# Mutating an antibody Fv against ribosomal protein bS20

The target is small ribosomal subunit protein bS20 from unclassified Elusimicrobiota: MAKLKTGRHTGSLKQARKSKRQQKFNRNVKFNIRVAIKTLRKAVTDKNTEAIKKALSEAVSKIDKAAKHNIFHPNASNRKKSQMMRLASGASK

The starting Fv, numbered sequentially along each chain: VH: QVKLVESGGGVVQPGRSLRLSCEASGFLLYFANMHWVRQAPGKGLEWVAVIKYGEDNEYYADSVKGRFTISRDNSKNTVFMQMDSLRAEDTAVYYCHRTSPYLPPDFDYWGQGTLVTVSS VL: DIQMTQSPSTLSASVGDRVTITCRASQSISSNLAWYQQKAGKAPKLLIYKASNLESGVPSRFSGSGSETDFTLTISSLQPDDVATYYCQQSYSSRWTFGQGTKVEIK

The two are predicted to dock like this:
């Protein structure tokens, strides 16, 4: 009973801290994607082609980062980039 | 509402030039990969060239490299193909074809084609 | 360039038959293969992308499988509307290539 309560090993505590850092990193990556998408939507609404080009490039870059770090499945990443391209080009969903 | 309209096809003698146009509507051309694909009478599809989204990245089939030039004018929302030193084997229907720079290609669309005939 | 070889060149089958078309690439293309349908006098239409994904609006009787070098398009129950020529196409390279085509007819 006491060993279960105090059964955390130094390796287990190190693993817990590593998991928390990864969790924060993943949240930041996802947040940056949401911000990039919002920027893209605003640029499209404003019909500002140069802002659209910049915002799309940033969104794709951040989505690719999420795929690289296994935060998104490759299929989900591809779907999201396709959605961003449709938005940027003015095509219907 | 998406439309691709090819024009500029016709009958020309070998060695002459033609310029094909593909006018896009319903989307901003800049954000697409744009291809020319041709089909000789009674034959299969043959990819000819692409101009990729964003940067002016152009790729050509070996059969047309050095003779054909793909280009884009974003202010006219139009893709062009300048075809120089035409040969009989260039006789085909030429399709303008839009694809997505990213998969999946929900963006896939074809024009109806324009006929180019190269004969004496 | 990457050669794409289709088999058969012509296929004749009855309505309701299961139809299979194969496509072989001269080198590994991973899953970067599309299937197009072309009816007489019309532009091609995308059916399958990335080997196995059905394009929007394509009937579910169409399916694709395979990877690397060997790919298959299947029509589970052939319909009259499926009379067409079918092409595989690799997008692994920026320099695309198509298979030579398979003409599907009804007996």
């Amino acid at each position: 009973m006491a060993k279960l309560k105090t059964g955390r090993h130094t390796g287990s505590l190190k693993q817990a801290r590593k998991s928390k850092r990864q969790q924060k990193f993943n949240r930041n990556v996802k947040f940056n994607i949401r911000v990039a998408i919002k920027t893209l939507r605003k640029a499209v609404t404003d019909k500002n082609t140069e802002a659209i080009k910049k915002a799309l490039s940033e969104a794709v870059s951040k989505i690719d980062k999420a795929a690289k770090h296994n935060i998104f499945h490759p299929n989900a990443s591809n779907r999201k980039k396709s959605q961003m391209m449709r938005l940027a080009s003015g095509a219907s969903k | 509402q998406v439309k691709l309209v090819e024009s500029g096809g016709g009958v020309v003698q070998p060695g002459r030039s033609l310029r094909l146009s593909c006018e896009a509507s319903g989307f901003l051309l800049y954000f697409a990969n744009m291809h020319w694909v041709r089909q000789a009478p009674g034959k299969g599809l043959e990819w000819v060239a692409v101009i990729k989204y964003g940067e002016d990245n152009e790729y050509y089939a070996d059969s047309v490299k050095g003779r054909f030039t793909i280009s884009r004018d974003n202010s006219k929302n139009t893709v062009f193909m300048q075809m120089d030193s035409l040969r009989a084997e260039d006789t085909a229907v030429y399709y303008c074809h839009r694809t997505s720079p990213y998969l999946p290609p929900d963006f896939d669309y074809w024009g109806q084609g324009t006929l180019v005939t190269v004969s004496s | 360039d990457i050669q794409m070889t289709q088999s058969p060149s012509t296929l004749s089958a009855s309505v309701g038959d299961r139809v299979t078309i194969t496509c072989r690439a001269s080198q590994s293309i991973s899953s970067n293969l599309a299937w197009y349908q072309q009816k007489a006098g019309k532009a091609p239409k995308l059916l399958i992308y990335k080997a196995s994904n059905l394009e929007s609006g394509v009937p579910s009787r169409f399916s694709g499988s395979g990877s690397e070098t060997d790919f298959t398009l299947t029509i589970s129950s052939l319909q009259p509307d499926d009379v067409a020529t079918y092409y595989c196409q690799q997008s692994y390279s920026s320099r695309w290539t198509f298979g030579q085509g398979t003409k599907v007819e009804i007996k």

Every structure, gain and loss described here is a computational estimate, not a measurement.

## Design 1: heavy L103N and D106E

Heavy L103N with D106E ranks worse than the starting Fv, which remains the baseline. Heavy Leu103 only grazes the target, while heavy Asp106 forms a salt bridge with target Arg86. Glutamate keeps that charge on a longer side chain, but the mutant has no reliable pose to show what changes.

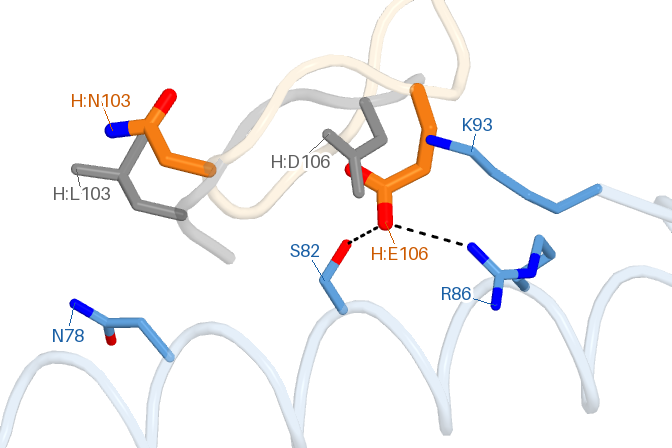
Heavy L103N and D106E near target Asn78, Ser82, Arg86 and Lys93, with old side chains gray, new ones orange and target residues blue. The close-ups each come from a single predicted structure, whose polar contacts are dashed; the text counts only contacts that most of the models share.

## Design 2: heavy L28I and Y30I

Heavy L28I plus Y30I is disfavored by the calculation. In the baseline, heavy Leu28 rests against target Ser89, their backbones hydrogen-bonded, and heavy Tyr30 lies against target Lys53. Beta-branched isoleucines may fit this loop poorly, though the mutant cannot be placed with confidence.

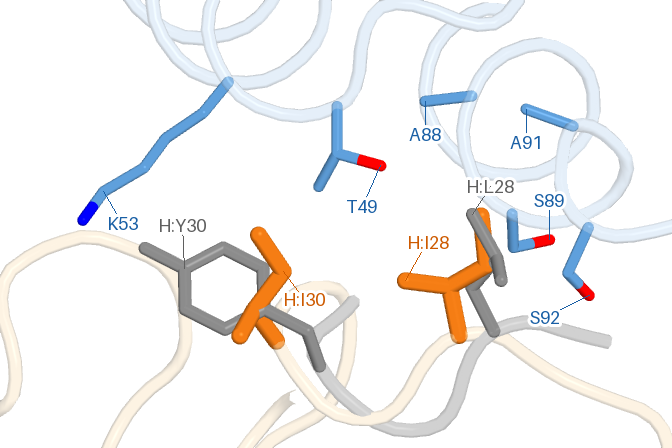
Heavy L28I and Y30I with target Thr49, Lys53 and Ser89.

## Design 3: heavy S100L and L103N

Heavy S100L with L103N is predicted to strengthen binding greatly, and becomes the baseline. Heavy Ser100 has no lasting contact, whereas leucine reaches target Ser89. Heavy Asn103 only brushes target Ser82. Nearby, heavy Pro104 gains packing against target Met85 and Arg86, and heavy Pro105 against Arg86, while heavy Tyr53 leaves target Leu56.

Leucine's extra nonpolar surface plausibly helps seat CDR-H3 on the helix, but neither mutation is tested alone.

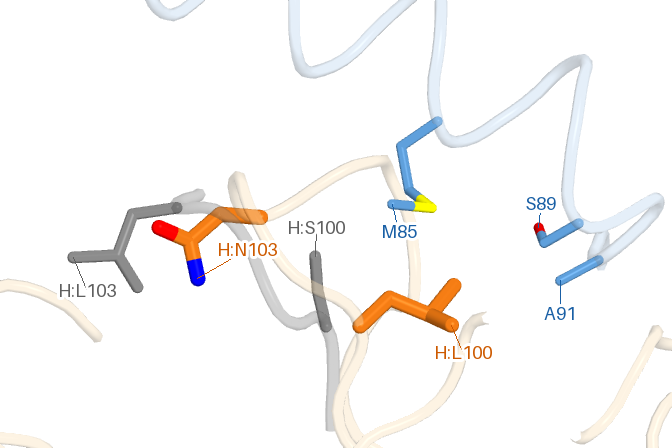
Heavy S100L and L103N by target Met85, Ser89 and Ala91, with the old binder superimposed on the new pose.

## Design 4: heavy N57K and P104A

The pairing of heavy N57K and P104A underperforms in silico. Heavy position 57 makes no steady contact either way. Alanine at heavy 104 touches target Ser82 in place of Met85 and Arg86, and heavy Tyr102 and Pro105 lose target Val60 and Arg86, respectively. Removing the proline ring may loosen the loop.

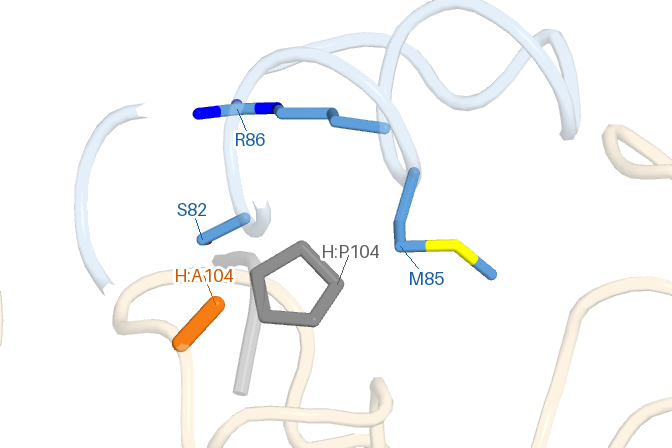
Heavy P104A beside target Ser82, Met85 and Arg86.

## Design 5: heavy F27D and P104L

With heavy F27D and P104L, the design ranks far worse. Baseline heavy Phe27 hardly meets target Ser89, while heavy Pro104 sits against target Met85 and Arg86. No dependable pose emerges, so it is only an inference that losing the aromatic ring or the rigid proline disturbs the loops.

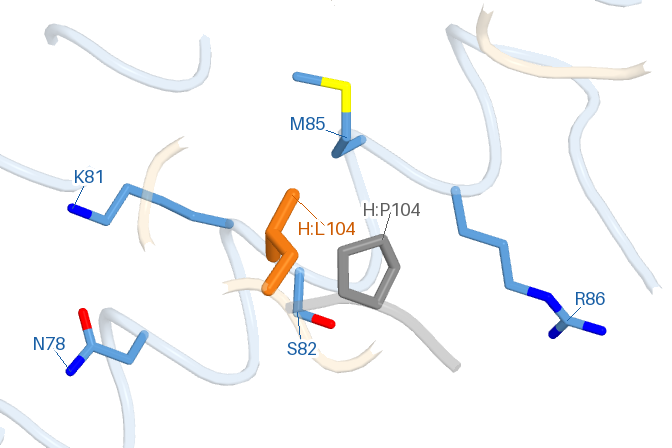
Heavy P104L overlaid on the earlier design's pose, near target Ser82, Met85 and Arg86.

## Design 6: heavy L28N and D106E

Heavy L28N and D106E together are predicted to weaken binding. Heavy Asn28 keeps the backbone hydrogen bond to target Ser89. Heavy Asp106 has no steady partner in this baseline, and glutamate gains a salt bridge to target Lys93.

Other contacts appear too, including heavy Phe107 against target Arg86 and Ser92. However, heavy Tyr102 loses target Val60, and heavy Pro104 loses target Met85 and Arg86. The lost packing may outweigh the gains.

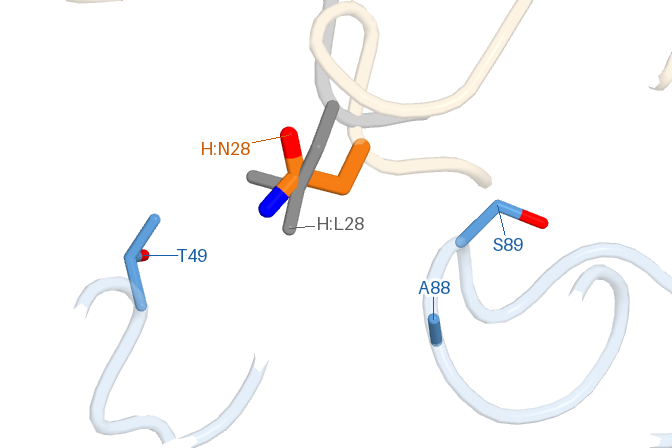
Heavy L28N with target Thr49, Ala88 and Ser89.

## Design 7: heavy L28F and F31Y

Heavy L28F plus F31Y is strongly disfavored by the calculation. Heavy Phe28 retains the backbone bond to target Ser89. Heavy Phe31 occupies a largely nonpolar patch formed by target Ile52, Lys53, Leu56, Met85, Ala88 and Ser89. Tyrosine keeps most of that packing and hydrogen-bonds to the Lys53 backbone. Burying its hydroxyl could cost more than the bond returns, but the contacts alone do not explain so large a drop.

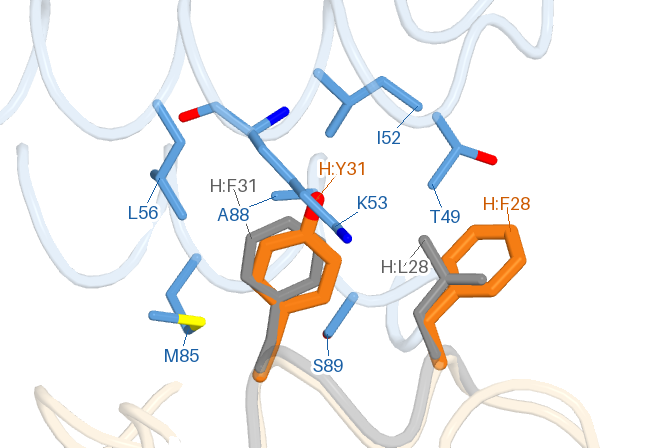
Heavy L28F and F31Y among target Ile52, Lys53, Leu56, Met85 and Ser89.

## Design 8: heavy L100T and P101I

Combining heavy L100T and P101I ranks far worse. The baseline sets heavy Leu100 against target Ser89 and heavy Pro101 against target Met85. Threonine offers less nonpolar reach and isoleucine lacks proline's backbone constraint. Either could matter, although the mutant's placement is too uncertain to tell.

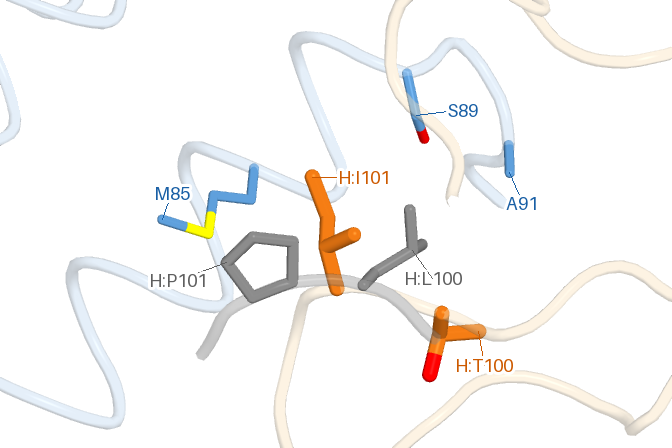
Heavy L100T and P101I near target Met85, Ser89 and Ala91.

## Design 9: heavy Y53N and P101H

Heavy Y53N with P101H underperforms badly in silico. Both original rings lean on target Met85, whose flexible, hydrophobic side chain suits nonpolar neighbors. More polar replacements probably enclose it less well, but there is no trustworthy pose to check.

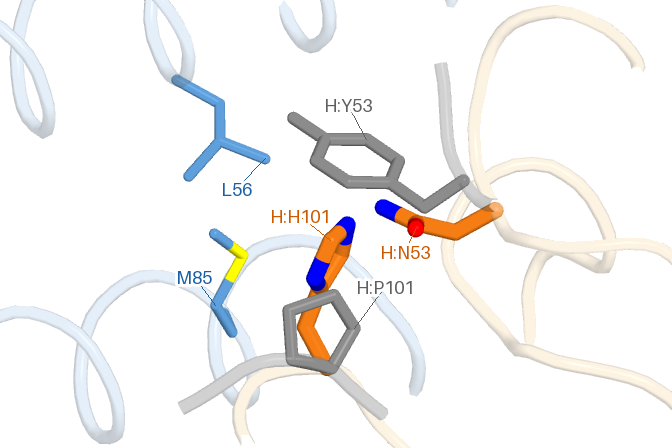
Heavy Y53N and P101H with target Leu56 and Met85.

## Design 10: heavy L28F and Y30W

Introducing heavy L28F and Y30W is predicted to weaken binding. Both new rings reach target Thr49, with heavy Trp30 still on target Lys53 and heavy Phe28 also touching target Ser92. The backbone bond to target Ser89 disappears. Phe28 keeps that bond in design 7, so the combined bulk may be shifting the loop.

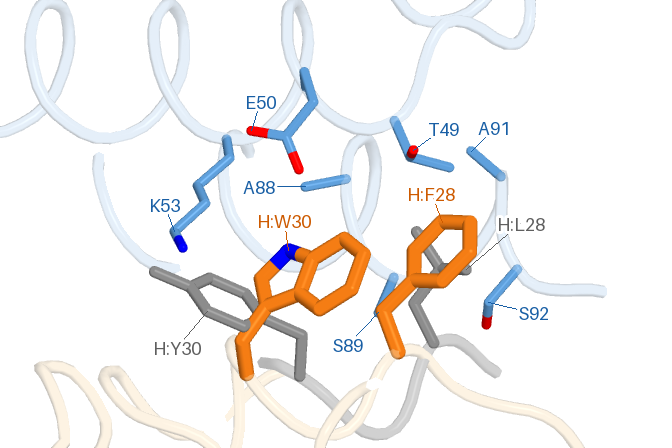
Heavy L28F and Y30W alongside target Thr49, Lys53, Ser89 and Ser92.

## Design 11: light E55A and S91Y

Light E55A with S91Y outperforms the baseline in silico, and both mutations carry forward. Neither position contacts the target steadily, before or after. Instead, heavy Leu100 gains target Ala91, and heavy Asn103 now nestles against target Ser82 and hydrogen-bonds to it. Heavy Pro104 and Pro105 give up their packing in the target's Met85 and Arg86 region. The benefit may be indirect, through a repositioned CDR-H3.

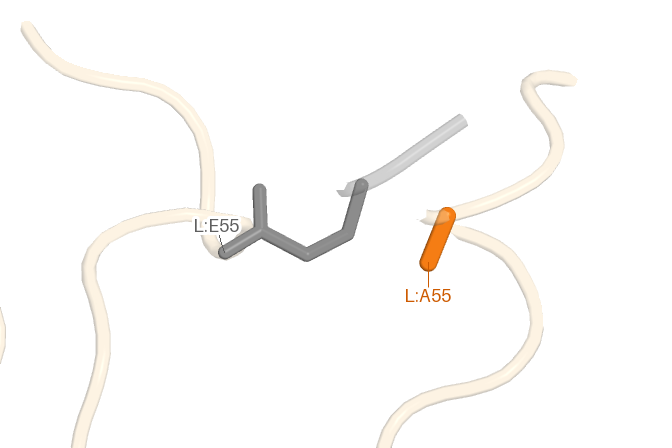
Light E55A, with no target residue close enough to draw.

## Design 12: heavy F31S and N103D

Heavy F31S plus N103D ranks far worse than the new baseline. Serine removes the ring that fills the patch around target Leu56 and Met85. Aspartate replaces the amide of heavy Asn103, a residue that hydrogen-bonds to target Ser82 and Arg86. Both changes could hurt, and the mutant yields no convincing pose.

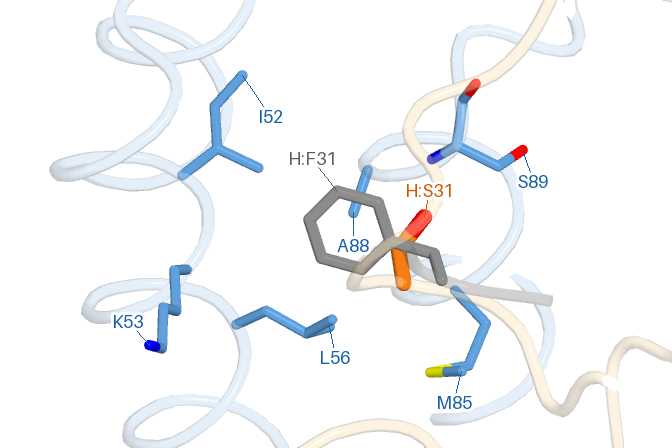
Heavy F31S amid target Ile52, Lys53, Leu56, Met85, Ala88 and Ser89.

## Design 13: heavy P101I and Y102S

For heavy P101I with Y102S, the prediction is much weaker binding. Heavy Pro101 contacts target Met85, and heavy Tyr102 spreads across target Val60, Lys81, Ser82 and Met85. Serine is presumably too small to cover that surface, though the resulting complex is not reliably modelled.

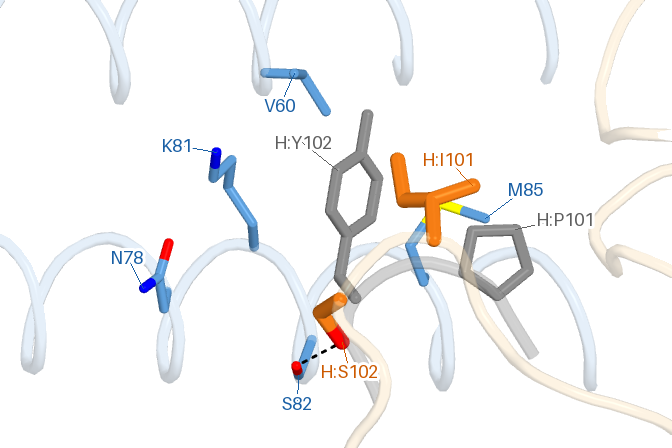
Heavy P101I and Y102S by target Val60, Lys81, Ser82 and Met85.

## Design 14: heavy N57K and E58K

Heavy N57K with E58K is favored by the calculation and becomes the baseline. Neither the old residues nor the lysines hold a steady target contact, so contacts do not explain the gain. Simple charge attraction seems unlikely, since the target is already rich in lysine and arginine. N57K also appears in design 4, which ranks worse, and its own effect remains unknown.

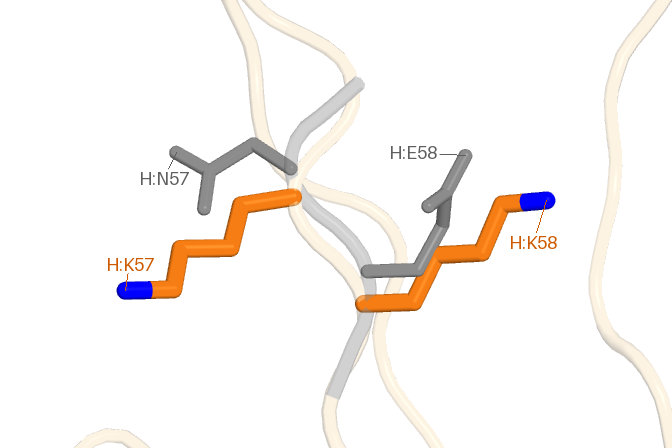
Heavy N57K and E58K, with no target residue near enough to show.

## Design 15: heavy Y30K and N103D

Heavy Y30K and N103D are predicted to weaken binding sharply. Heavy Lys30 forms a salt bridge with target Glu50, but puts a positive charge beside target Lys53, where tyrosine packs in the baseline. Heavy Asp103 loses asparagine's hydrogen bonds to target Ser82 and Arg86 and merely skims the surface.

Heavy Asp106 pairs with that arginine instead, and heavy Leu100 loses target Ala91. Aspartate's side chain cannot donate a hydrogen bond, which may contribute both here and in design 12.

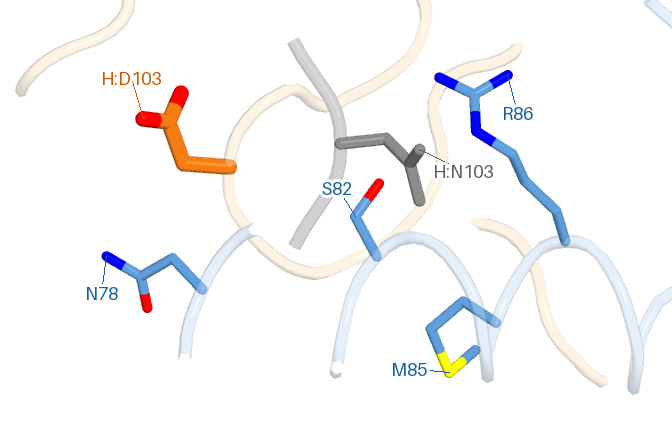
Heavy N103D near target Asn78, Ser82, Met85 and Arg86.

## Design 16: heavy N103H and light S56W

Heavy N103H with light S56W ranks far worse. Histidine scarcely reaches target Ser82 and loses the hydrogen bonds to it and to target Arg86. Light Ser56 hydrogen-bonds to target Lys93, whereas tryptophan finds no stable partner. Heavy Leu100 also leaves target Ala91. These sites appear to suit compact polar side chains better than rings.

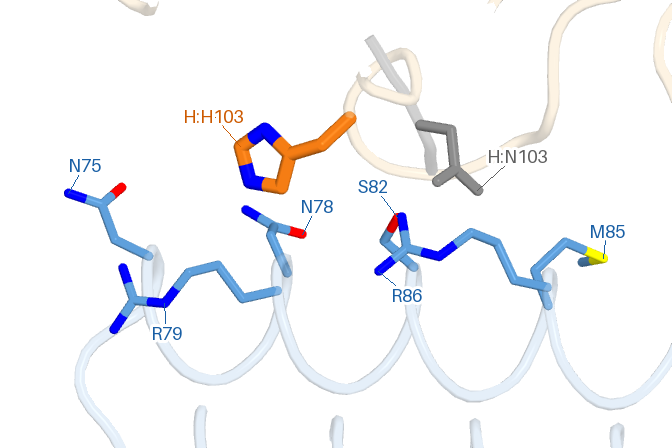
Heavy N103H with target Asn78, Arg79, Ser82 and Arg86.

## Design 17: heavy Y53I and Y102F

The heavy Y53I and Y102F pair underperforms by a wide margin in silico. Heavy Ile53 still touches target Met85, and heavy Phe102 keeps tyrosine's packing while adding target Ser82. The losses lie elsewhere: heavy Phe31 leaves target Met85, and heavy Tyr109 loses its hydrogen bond to the target Ser92 backbone. A shift across the interface may be responsible.

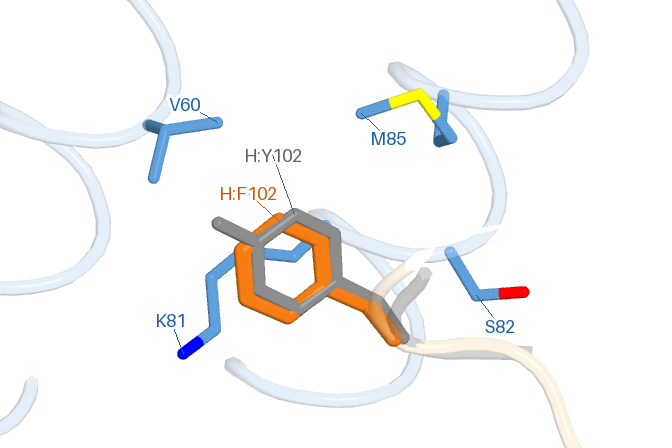
Heavy Y102F beside target Val60, Lys81, Ser82 and Met85.

## The resulting Fv

Design 14 is the best overall and ranks far better than the start. It carries heavy N57K, E58K, S100L and L103N with light E55A and S91Y, and its interface is predicted with moderate confidence.

Its sequence: VH: QVKLVESGGGVVQPGRSLRLSCEASGFLLYFANMHWVRQAPGKGLEWVAVIKYGEDKKYYADSVKGRFTISRDNSKNTVFMQMDSLRAEDTAVYYCHRTLPYNPPDFDYWGQGTLVTVSS VL: DIQMTQSPSTLSASVGDRVTITCRASQSISSNLAWYQQKAGKAPKLLIYKASNLASGVPSRFSGSGSETDFTLTISSLQPDDVATYYCQQYYSSRWTFGQGTKVEIK

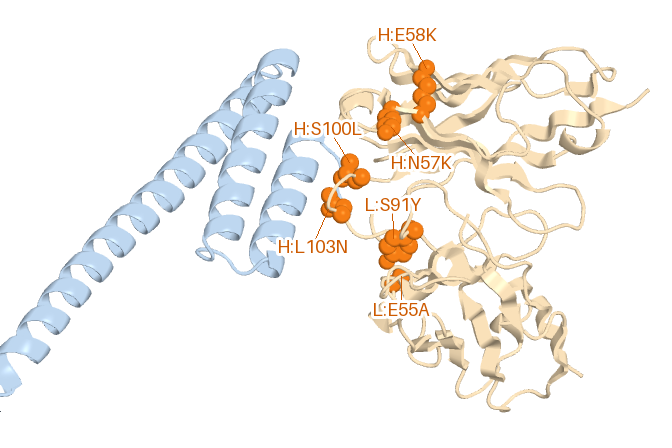
The whole final complex, with the target pale blue, the binder pale orange and side chains that differ from the start as orange spheres.

## What this target wants from a binder

The predictions favor a nonpolar core around target Met85, built from heavy Phe31, Tyr53, Leu100, Pro101 and Tyr102. That means an unsubstituted aromatic ring at heavy 31 reaching target Ile52 and Leu56, tyrosines at heavy 53 and 102, an aliphatic side chain at heavy 100 and proline at heavy 101. Because all mutations come in pairs, these single-position preferences are inferences.

Around the core, the favored model uses a neutral amide at heavy 103 to hydrogen-bond with target Ser82 and Arg86. Heavy Leu28 holds its backbone bond to target Ser89, and heavy Tyr30 covers target Lys53. At the target's tail, Lys93 meets acidic heavy Asp106, aromatic heavy Phe107 and small, polar light Ser56, while heavy Tyr109 bonds to the target Ser92 backbone. Positions without direct contacts can also improve the ranking.

The calculations disfavor designs that shrink the core or make it more polar, replace heavy Pro101 or Pro104, put aspartate or histidine at heavy 103, or set a lysine beside target Lys53. A new salt bridge or hydrogen bond is not enough to recommend a mutation, since designs that gain one while giving up existing packing often rank worse.